User: What surface does this minibinder cover on its target, the uDENN domain of the mouse guanine nucleotide exchange factor C9orf72 homolog?

Target: SPLLAATFAYWDNILGPRVRHIWAPKTDQVLLSDGEITFLANHTLNGEILRNAESGAIDVKFFVLSEKGVIIVSLIFDGNWNGDRSTYGLSIILPQTELSFYLPLHRVCVDRLTHIIRKGRIWMHKERQENVQKIVLEGTERMEDQGQSIIPMLTGEVIPVMELLASMKSHS

Starting binder: MFDPEDDENYMEFTYRVYFKGGKPVVDVIIRARTREKAEELLDLMMPRLQEYADDDNLRVKLIRIRR

A model of the two together, with the target as the first chain:
């Protein structure tokens, strides 16, 4: 696989950047530790004062970290997927040696990741409506106790993107 | 684990890439020892970014340098 990882991260108002999930490629080789992946994903949110000001926008950031030999493609967006309004990042991490392989696929990858974020927004809206309805009908459960994690939904969408890239590498 | 002080000689250069109409396309953030090296890497990437945007007149602006 040309990927080292895919990550979902957010800005916590108290703790700063936090990684919520790491998707690793299916391999017997351990290429980066979870700690290294976490460091890289957190880097994509540090100093994110450089947001595009358009409401609802998804910013595309392309990091080249030459001293670490990696590139990171991050989609940065606003949402309230943790209950509070915050900034989120959905990212893929590749070795810098894969740059020439990745660049022709950049448009496809960004389009796919953008679609995942849009699906996530729809999913979150539906989840909250269902939670509120359960509280009204049952009167016994708190919203947080009934909230389902978005991670399974994201996993179902992110893994196919990772598999697409792996397939493209095998046929190149 | 990466050492946060792995190489203090590296600087971070942020290039904002725009469509010819002035809307941003992407930010390219490059850690490199010199601006010249960062721009070499950016030049390597530009043809593919032009293909991504369907715009051969993309404009680039260096908007931030930081350690």
């Amino acid at each position: 696989s040309p990927l080292l990882a895919a990550t979902f991260a957010y800005w916590d108002n108290i703790l700063g950047p936090r990684v919520r999930h790491i998707w690793a490629p299916k391999t017997d080789q351990v290429l980066l530790s979870d700690g290294e992946i976490t460091f890289l994903a957190n880097h994509t949110l540090n100093g994110e004062i450089l947001r595009n000001a358009e409401s609802g926008a998804i910013d595309v950031k392309f990091f080249v970290l030459s001293e670490k030999g990696v590139i990171i493609v991050s989609l940065i967006f606003d949402g309230n997927w943790n209950g509070d309004r915050s900034t989120y990042g959905l990212s893929i991490i590749l070795p810098q040696t894969e740059l020439s392989f990745y660049l022709p696929l950049h448009r496809v990858c960004v389009d796919r990741l953008t679609h995942i974020i849009r699906k996530g927004r729809i999913w979150m809206h539906k989840e909250r409506q269902e939670n509120v309805q359960k509280i009204v009908l049952e009167g016994t459960e708190r919203m947080e106790d009934q909230g389902q994690s978005i991670i399974p939904m994201l996993t179902g969408e992110v893994i196919p993107v990772m598999e697409l890239l792996a397939s493209m590498k095998s046929h190149s | 684990m990466f050492d946060p002080e792995d190489d203090e000689n590296y600087m971070e250069f942020t290039y904002r890439v725009y469509f010819k109409g002035g809307k941003p396309v992407v930010d390219v953030i490059i850690r490199a020892r010199t601006r010249e090296k960062a721009e070499e890497l950016l030049d390597l990437m530009m043809p593919r970014l032009q293909e991504y945007a369907d715009d051969d007149n993309l404009r680039v602006k260096l908007i931030r340098i930081r350690r």

Model: It covers the target strand from V60 to L65, pairing with it through its own second strand. Binder F2 lies against the target helix bearing E36, F39 and L40, while the binder's second helix meets the target around L103. All structures and outcomes here come from computation, with nothing measured in an experiment. Each trial is compared with the baseline, the best design so far.

User: What happens with the binder changes N9→G, V25→Y and Y52→V?

Model: Computed binding stays about level, so none is kept. Binder loop position 9 has no lasting target contact, and strand position 25 only grazes target V60, before and after. In the second helix, the smaller valine retains target H106 and R107 but gives up V110.

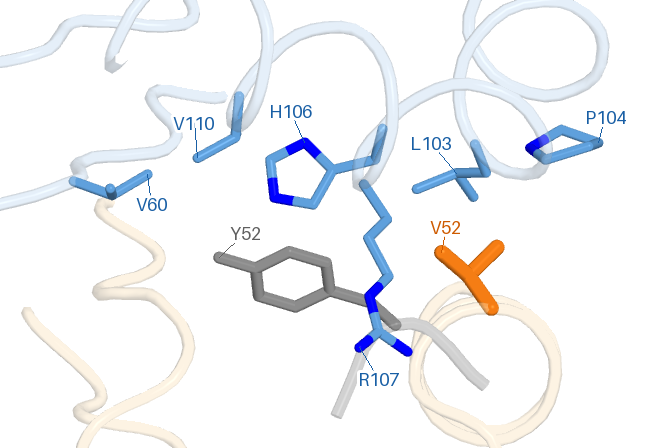
Y52→V near target H106, R107 and V110, with the old side chain gray, the new one orange and target residues blue. Only one of the repeated predictions is pictured each time, with dashes for its possible hydrogen bonds; only those that persist from model to model count as bonds in the text.

User: What about I29→E?

Model: This is expected to reduce affinity greatly and is dropped. In the second strand, I29 rests against target K61 and F63 and shares backbone hydrogen bonds with F62 and V64. Glutamate may suit that partly nonpolar spot less well, but this variant cannot be placed reliably.

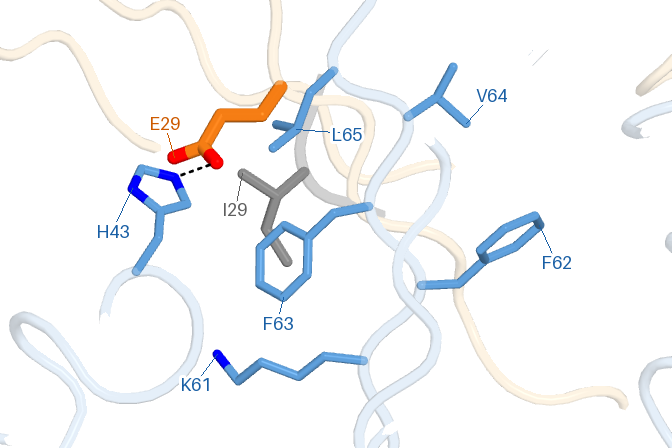
I29→E with target H43 and K61 through L65.

User: And V26→M with Y52→V?

Model: Computed binding goes up, making this the baseline. The binder shifts: strand position 26 trades target V60 and K61 for F62 and H106, position 52 moves to target L103 and P104, and some backbone bonds between the strands disappear. Methionine's longer, flexible side chain may bridge the target's strand and helix, though neither change is tested alone.

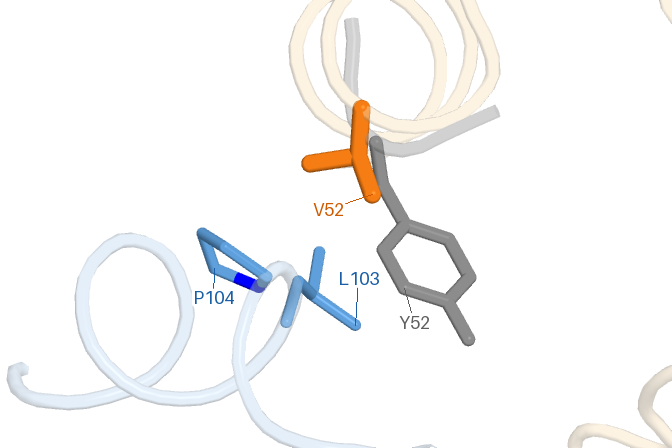
Y52→V beside target L103 and P104, with the old binder overlaid on the new pose.

User: How do M45→D and R66→Y fare?

Model: Computed binding goes down steeply, and the baseline stands. M45 in the second helix touches target L99 and L103, and R66 in the third strand touches target E48. The new arrangement is uncertain. A charge beside leucines is plausibly costly, but the tyrosine may also contribute.

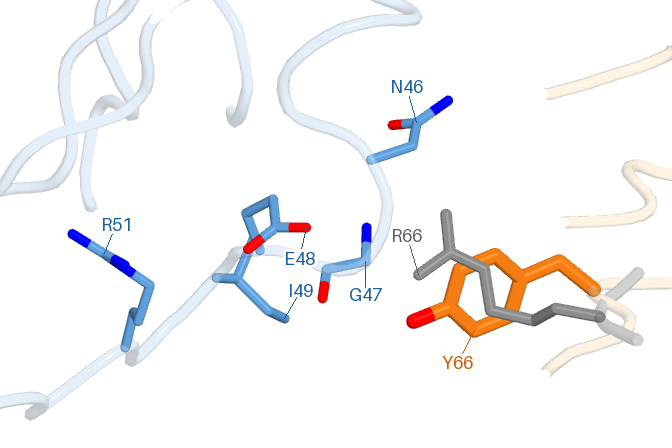
R66→Y near target N46, G47, E48, I49 and R51.

User: What if I29→E comes with R64→P and R66→S?

Model: The set is expected to reduce affinity sharply and is discarded. No dependable structure shows what replaces I29's strand contacts or R66's contact with target E48. Removing R64 could ease repulsion from target R51 and K61, but proline may distort the binder's third strand.

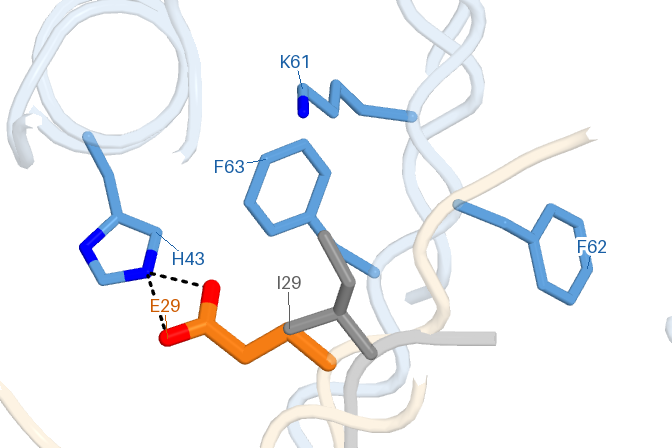
I29→E with target H43, K61, F62 and F63.

User: What does V28→T do?

Model: Computed binding goes down, so valine stays. Both side chains touch target F62 from the second strand, and threonine's hydroxyl probably suits that aromatic neighbor less well. Binder M26 also loses target H106, and binder M45 loses target L99.

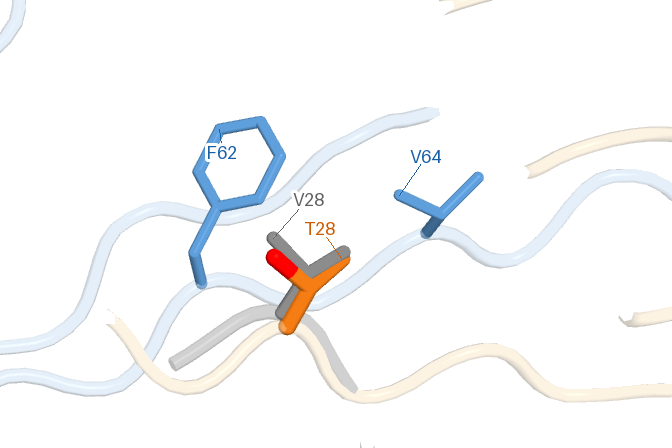
V28→T beside target F62 and V64.

User: And F2→N?

Model: A large fall in computed binding rules it out. From the binder's opening loop, F2 nestles among target E36, F39, L40 and K68. Small, polar asparagine presumably cannot cover that patch as the ring does, although its placement is uncertain.

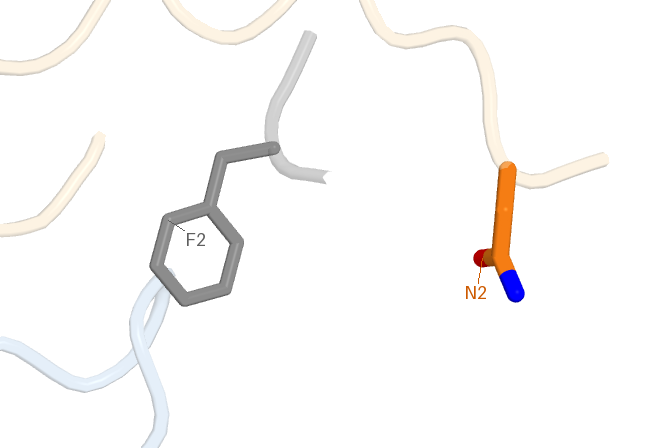
F2→N, with the old binder overlaid on the new pose.

User: How about F2→Y with the binder's K61→R?

Model: Together they are expected to reduce affinity greatly, and neither is kept. Tyrosine retains target F39 and hydrogen-bonds to K68, but loses E36 and L40. Binder M1 also loses its bond to target E36. Binder position 61, in the third strand, has no stable contact either way, so suspicion falls on tyrosine without proof.

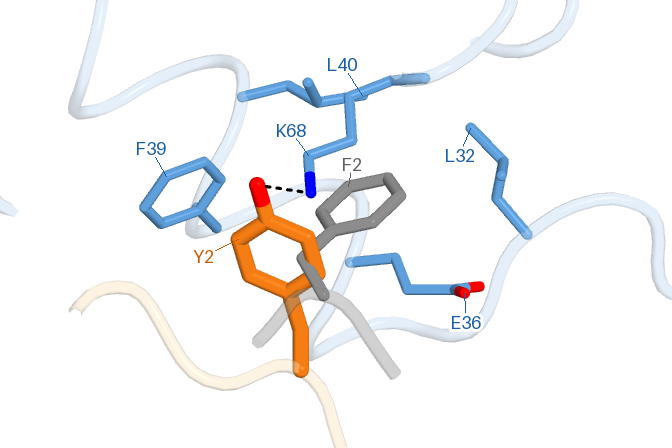
F2→Y among target L32, E36, F39, L40 and K68.

User: What comes of F2→W, D7→S and M45→F?

Model: Computed binding goes down heavily, leaving the baseline in place. Serine removes the charge with which D7, in the first helix, pairs with target K68. The bulkier rings might crowd target F39 and L103, but without a trustworthy structure the cause stays open.

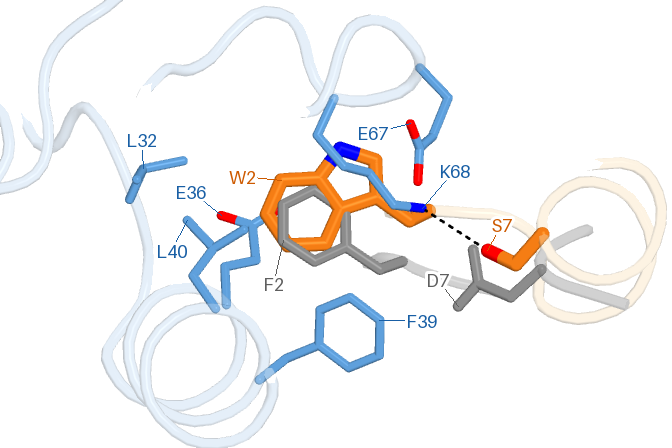
F2→W and D7→S near target E36, F39, L40, E67 and K68.

User: What does I29→E do alone on this baseline?

Model: It is again expected to reduce affinity greatly, so isoleucine remains. I29 still lies against target K61 and F63 in the baseline, whereas the glutamate variant has no reliable placement.

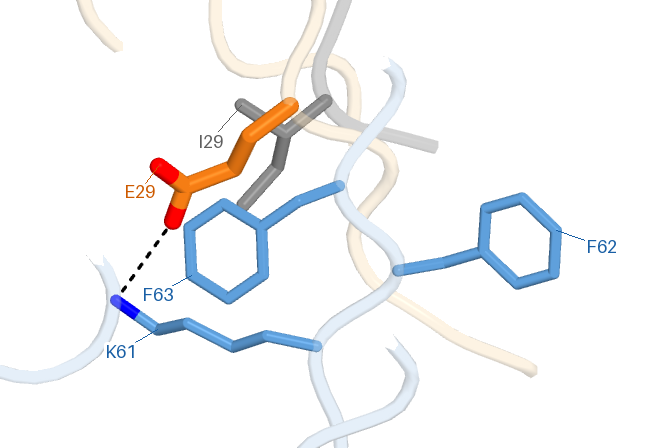
I29→E beside target K61, F62 and F63.

User: And R31→Y?

Model: Computed binding goes down sharply, and arginine stays. Tyrosine preserves this second-strand position's backbone bond to target V64 and touches F63 and L65, but forfeits the salt bridge to target E67. The ring's contact apparently cannot replace that charge pair.

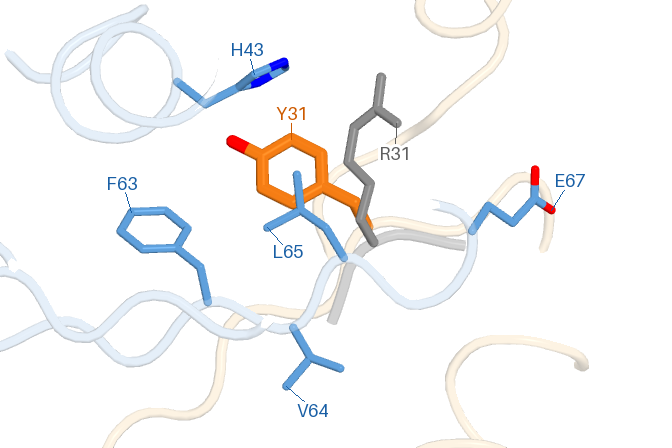
R31→Y with target H43, F63, V64, L65 and E67.

User: What about V25→Y, R33→K and T34→S?

Model: These are expected to enhance affinity, and all join the baseline. Neither strand position 25 nor loop positions 33 and 34 hold a steady contact with the target, before or after, and binder M45 loses target L103. The contacts do not explain the gain.

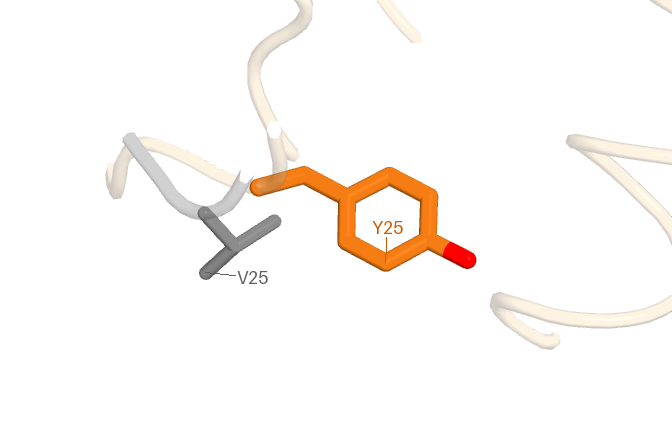
V25→Y on the binder.

User: How do F2→Y, I29→E and R64→N do together?

Model: Computed binding is essentially unchanged, so they are not adopted. Y2 loses the contacts F2 makes, while E29 keeps the strand pairing and forms a salt bridge with target K61. N64 removes a positive charge near that same lysine. Better charge balance may offset losses elsewhere.

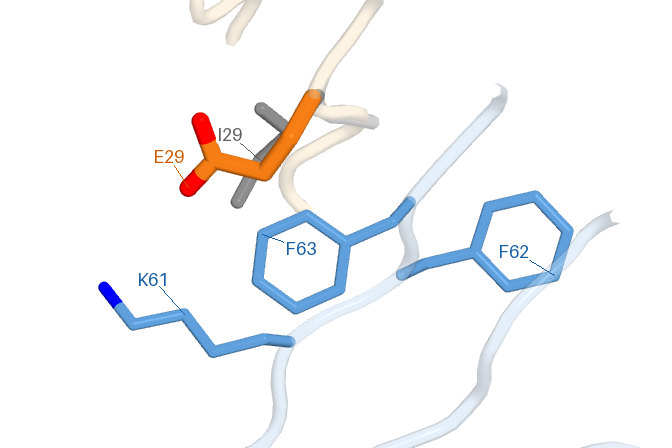
I29→E with target K61, F62 and F63.

User: And I29→E with R48→F?

Model: Affinity is expected to stay about the same, and so the baseline holds. The binder shifts, with E29 leaving target K61 to hydrogen-bond to H43 while keeping the strand pairing. In the second helix, F48 retains target L103 and P104 but loses arginine's bond to S100. Phenylalanine may compensate for glutamate, though it is never tested alone.

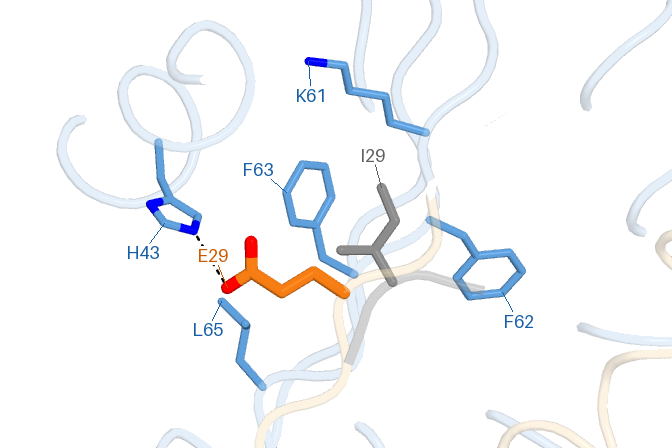
I29→E near target H43, K61, F62, F63 and L65.

User: What does R31→N do?

Model: It is expected to reduce affinity and is set aside. Asparagine keeps the contacts with target V64, L65 and E67, but a hydrogen bond replaces the salt bridge to E67. Retaining a polar link may be why it costs less than tyrosine.

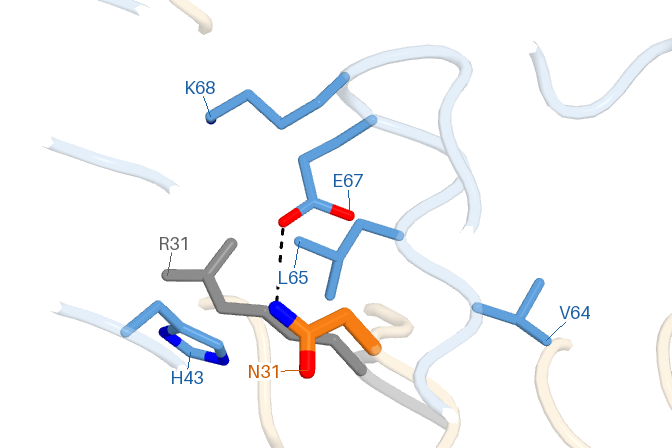
R31→N beside target H43, V64, L65, E67 and K68.

User: What about F2→L with I30→F?

Model: Computed binding goes down, and neither carries forward. Leucine reaches target F39 and K68 but misses E36 and L40. In the second strand, F30 meets target V64 more fully than isoleucine does, while binder V28 loses target F62. Either change could be responsible.

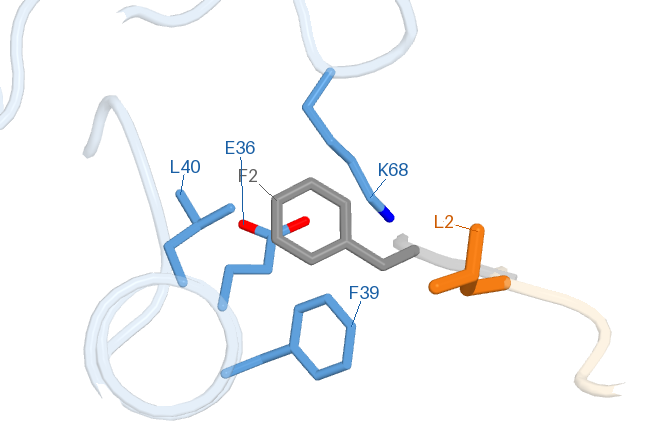
F2→L among target E36, F39, L40 and K68.

User: And L44→F?

Model: Computed binding goes up, and this becomes the baseline. Leucine in the second helix has no lasting target contact, whereas phenylalanine reaches target L99, plausibly extending the nonpolar interface. Binder R16 also gains a hydrogen bond to the backbone of target L50.

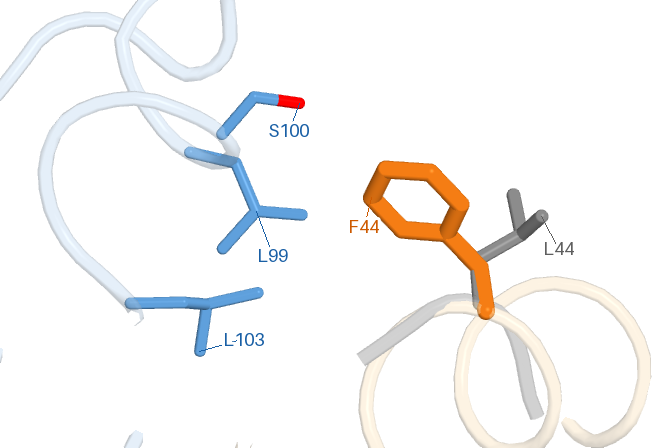
L44→F near target L99, S100 and L103, with the old binder overlaid on the new pose.

User: With F44 present, how does I29→E fare?

Model: It is expected to reduce affinity greatly and is not kept. E29 maintains the backbone pairing and contact with target F63, and bonds to target H43, but leaves K61. Binder E12 loses its own bond to that histidine, so glutamate may merely displace an existing partner.

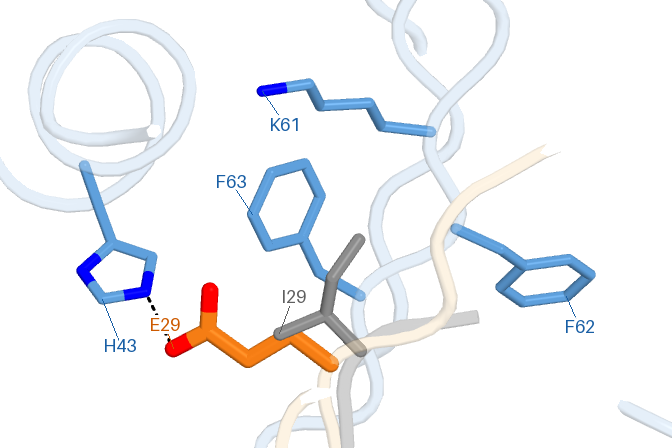
I29→E beside target H43, K61, F62 and F63.

User: What happens with D27→H?

Model: Computed binding goes down, so aspartate stays. Histidine preserves the second strand's backbone bonds to target V60 and F62 and touches E48, I49 and L50. Those contacts seem not to repay the lost salt bridge with target K61.

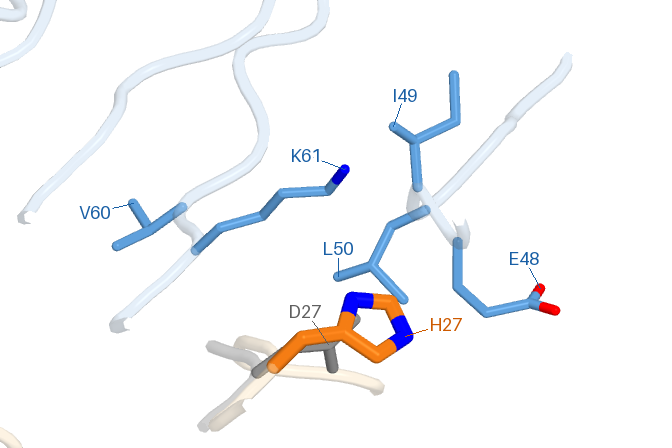
D27→H with target E48, I49, L50, V60 and K61.

User: Which design ranks highest overall?

Model: The one carrying V25→Y, V26→M, R33→K, T34→S, L44→F and Y52→V. Its computed binding is far above the start's, and its interface is predicted with confidence.

Final binder: MFDPEDDENYMEFTYRVYFKGGKPYMDVIIRAKSREKAEELLDFMMPRLQEVADDDNLRVKLIRIRR

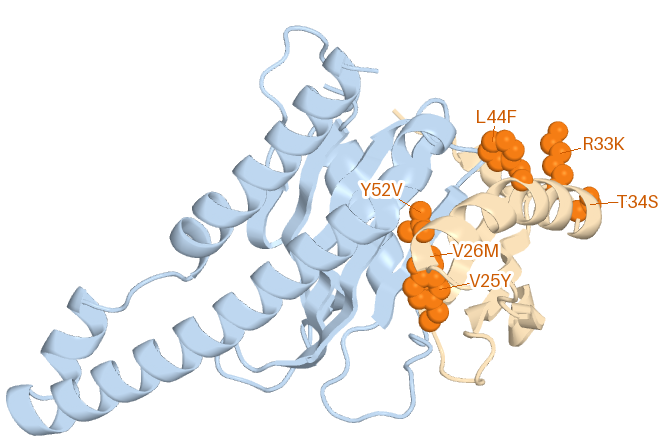
The final complex, with the target pale blue, the binder pale orange and side chains that differ from the start as orange spheres.

User: What does this target want from a binder?

Model: The predictions favor a strand that pairs with target V60 through S66, with complementary charges at its ends: binder D27 for target K61, and binder R31 for target E67. Between them, they favor nonpolar V28 and I29. Glutamate at 29 is strongly disfavored alone and only breaks even in certain combinations.

On one flank, they favor binder F2 against target E36, F39, L40 and K68, and no variant replacing it comes out ahead. On the other, they favor hydrophobic side chains: binder M26 against target V60, F62 and H106, and binder F44, M45 and V52 over target L99, L103 and P104. Of these four, only F44 is supported by a change made alone.

The predictions argue against removing either strand salt bridge or putting polar groups at binder positions 2 and 28. Aspartate at 45 and proline in the third strand also look worth avoiding, though that evidence comes only from combined changes.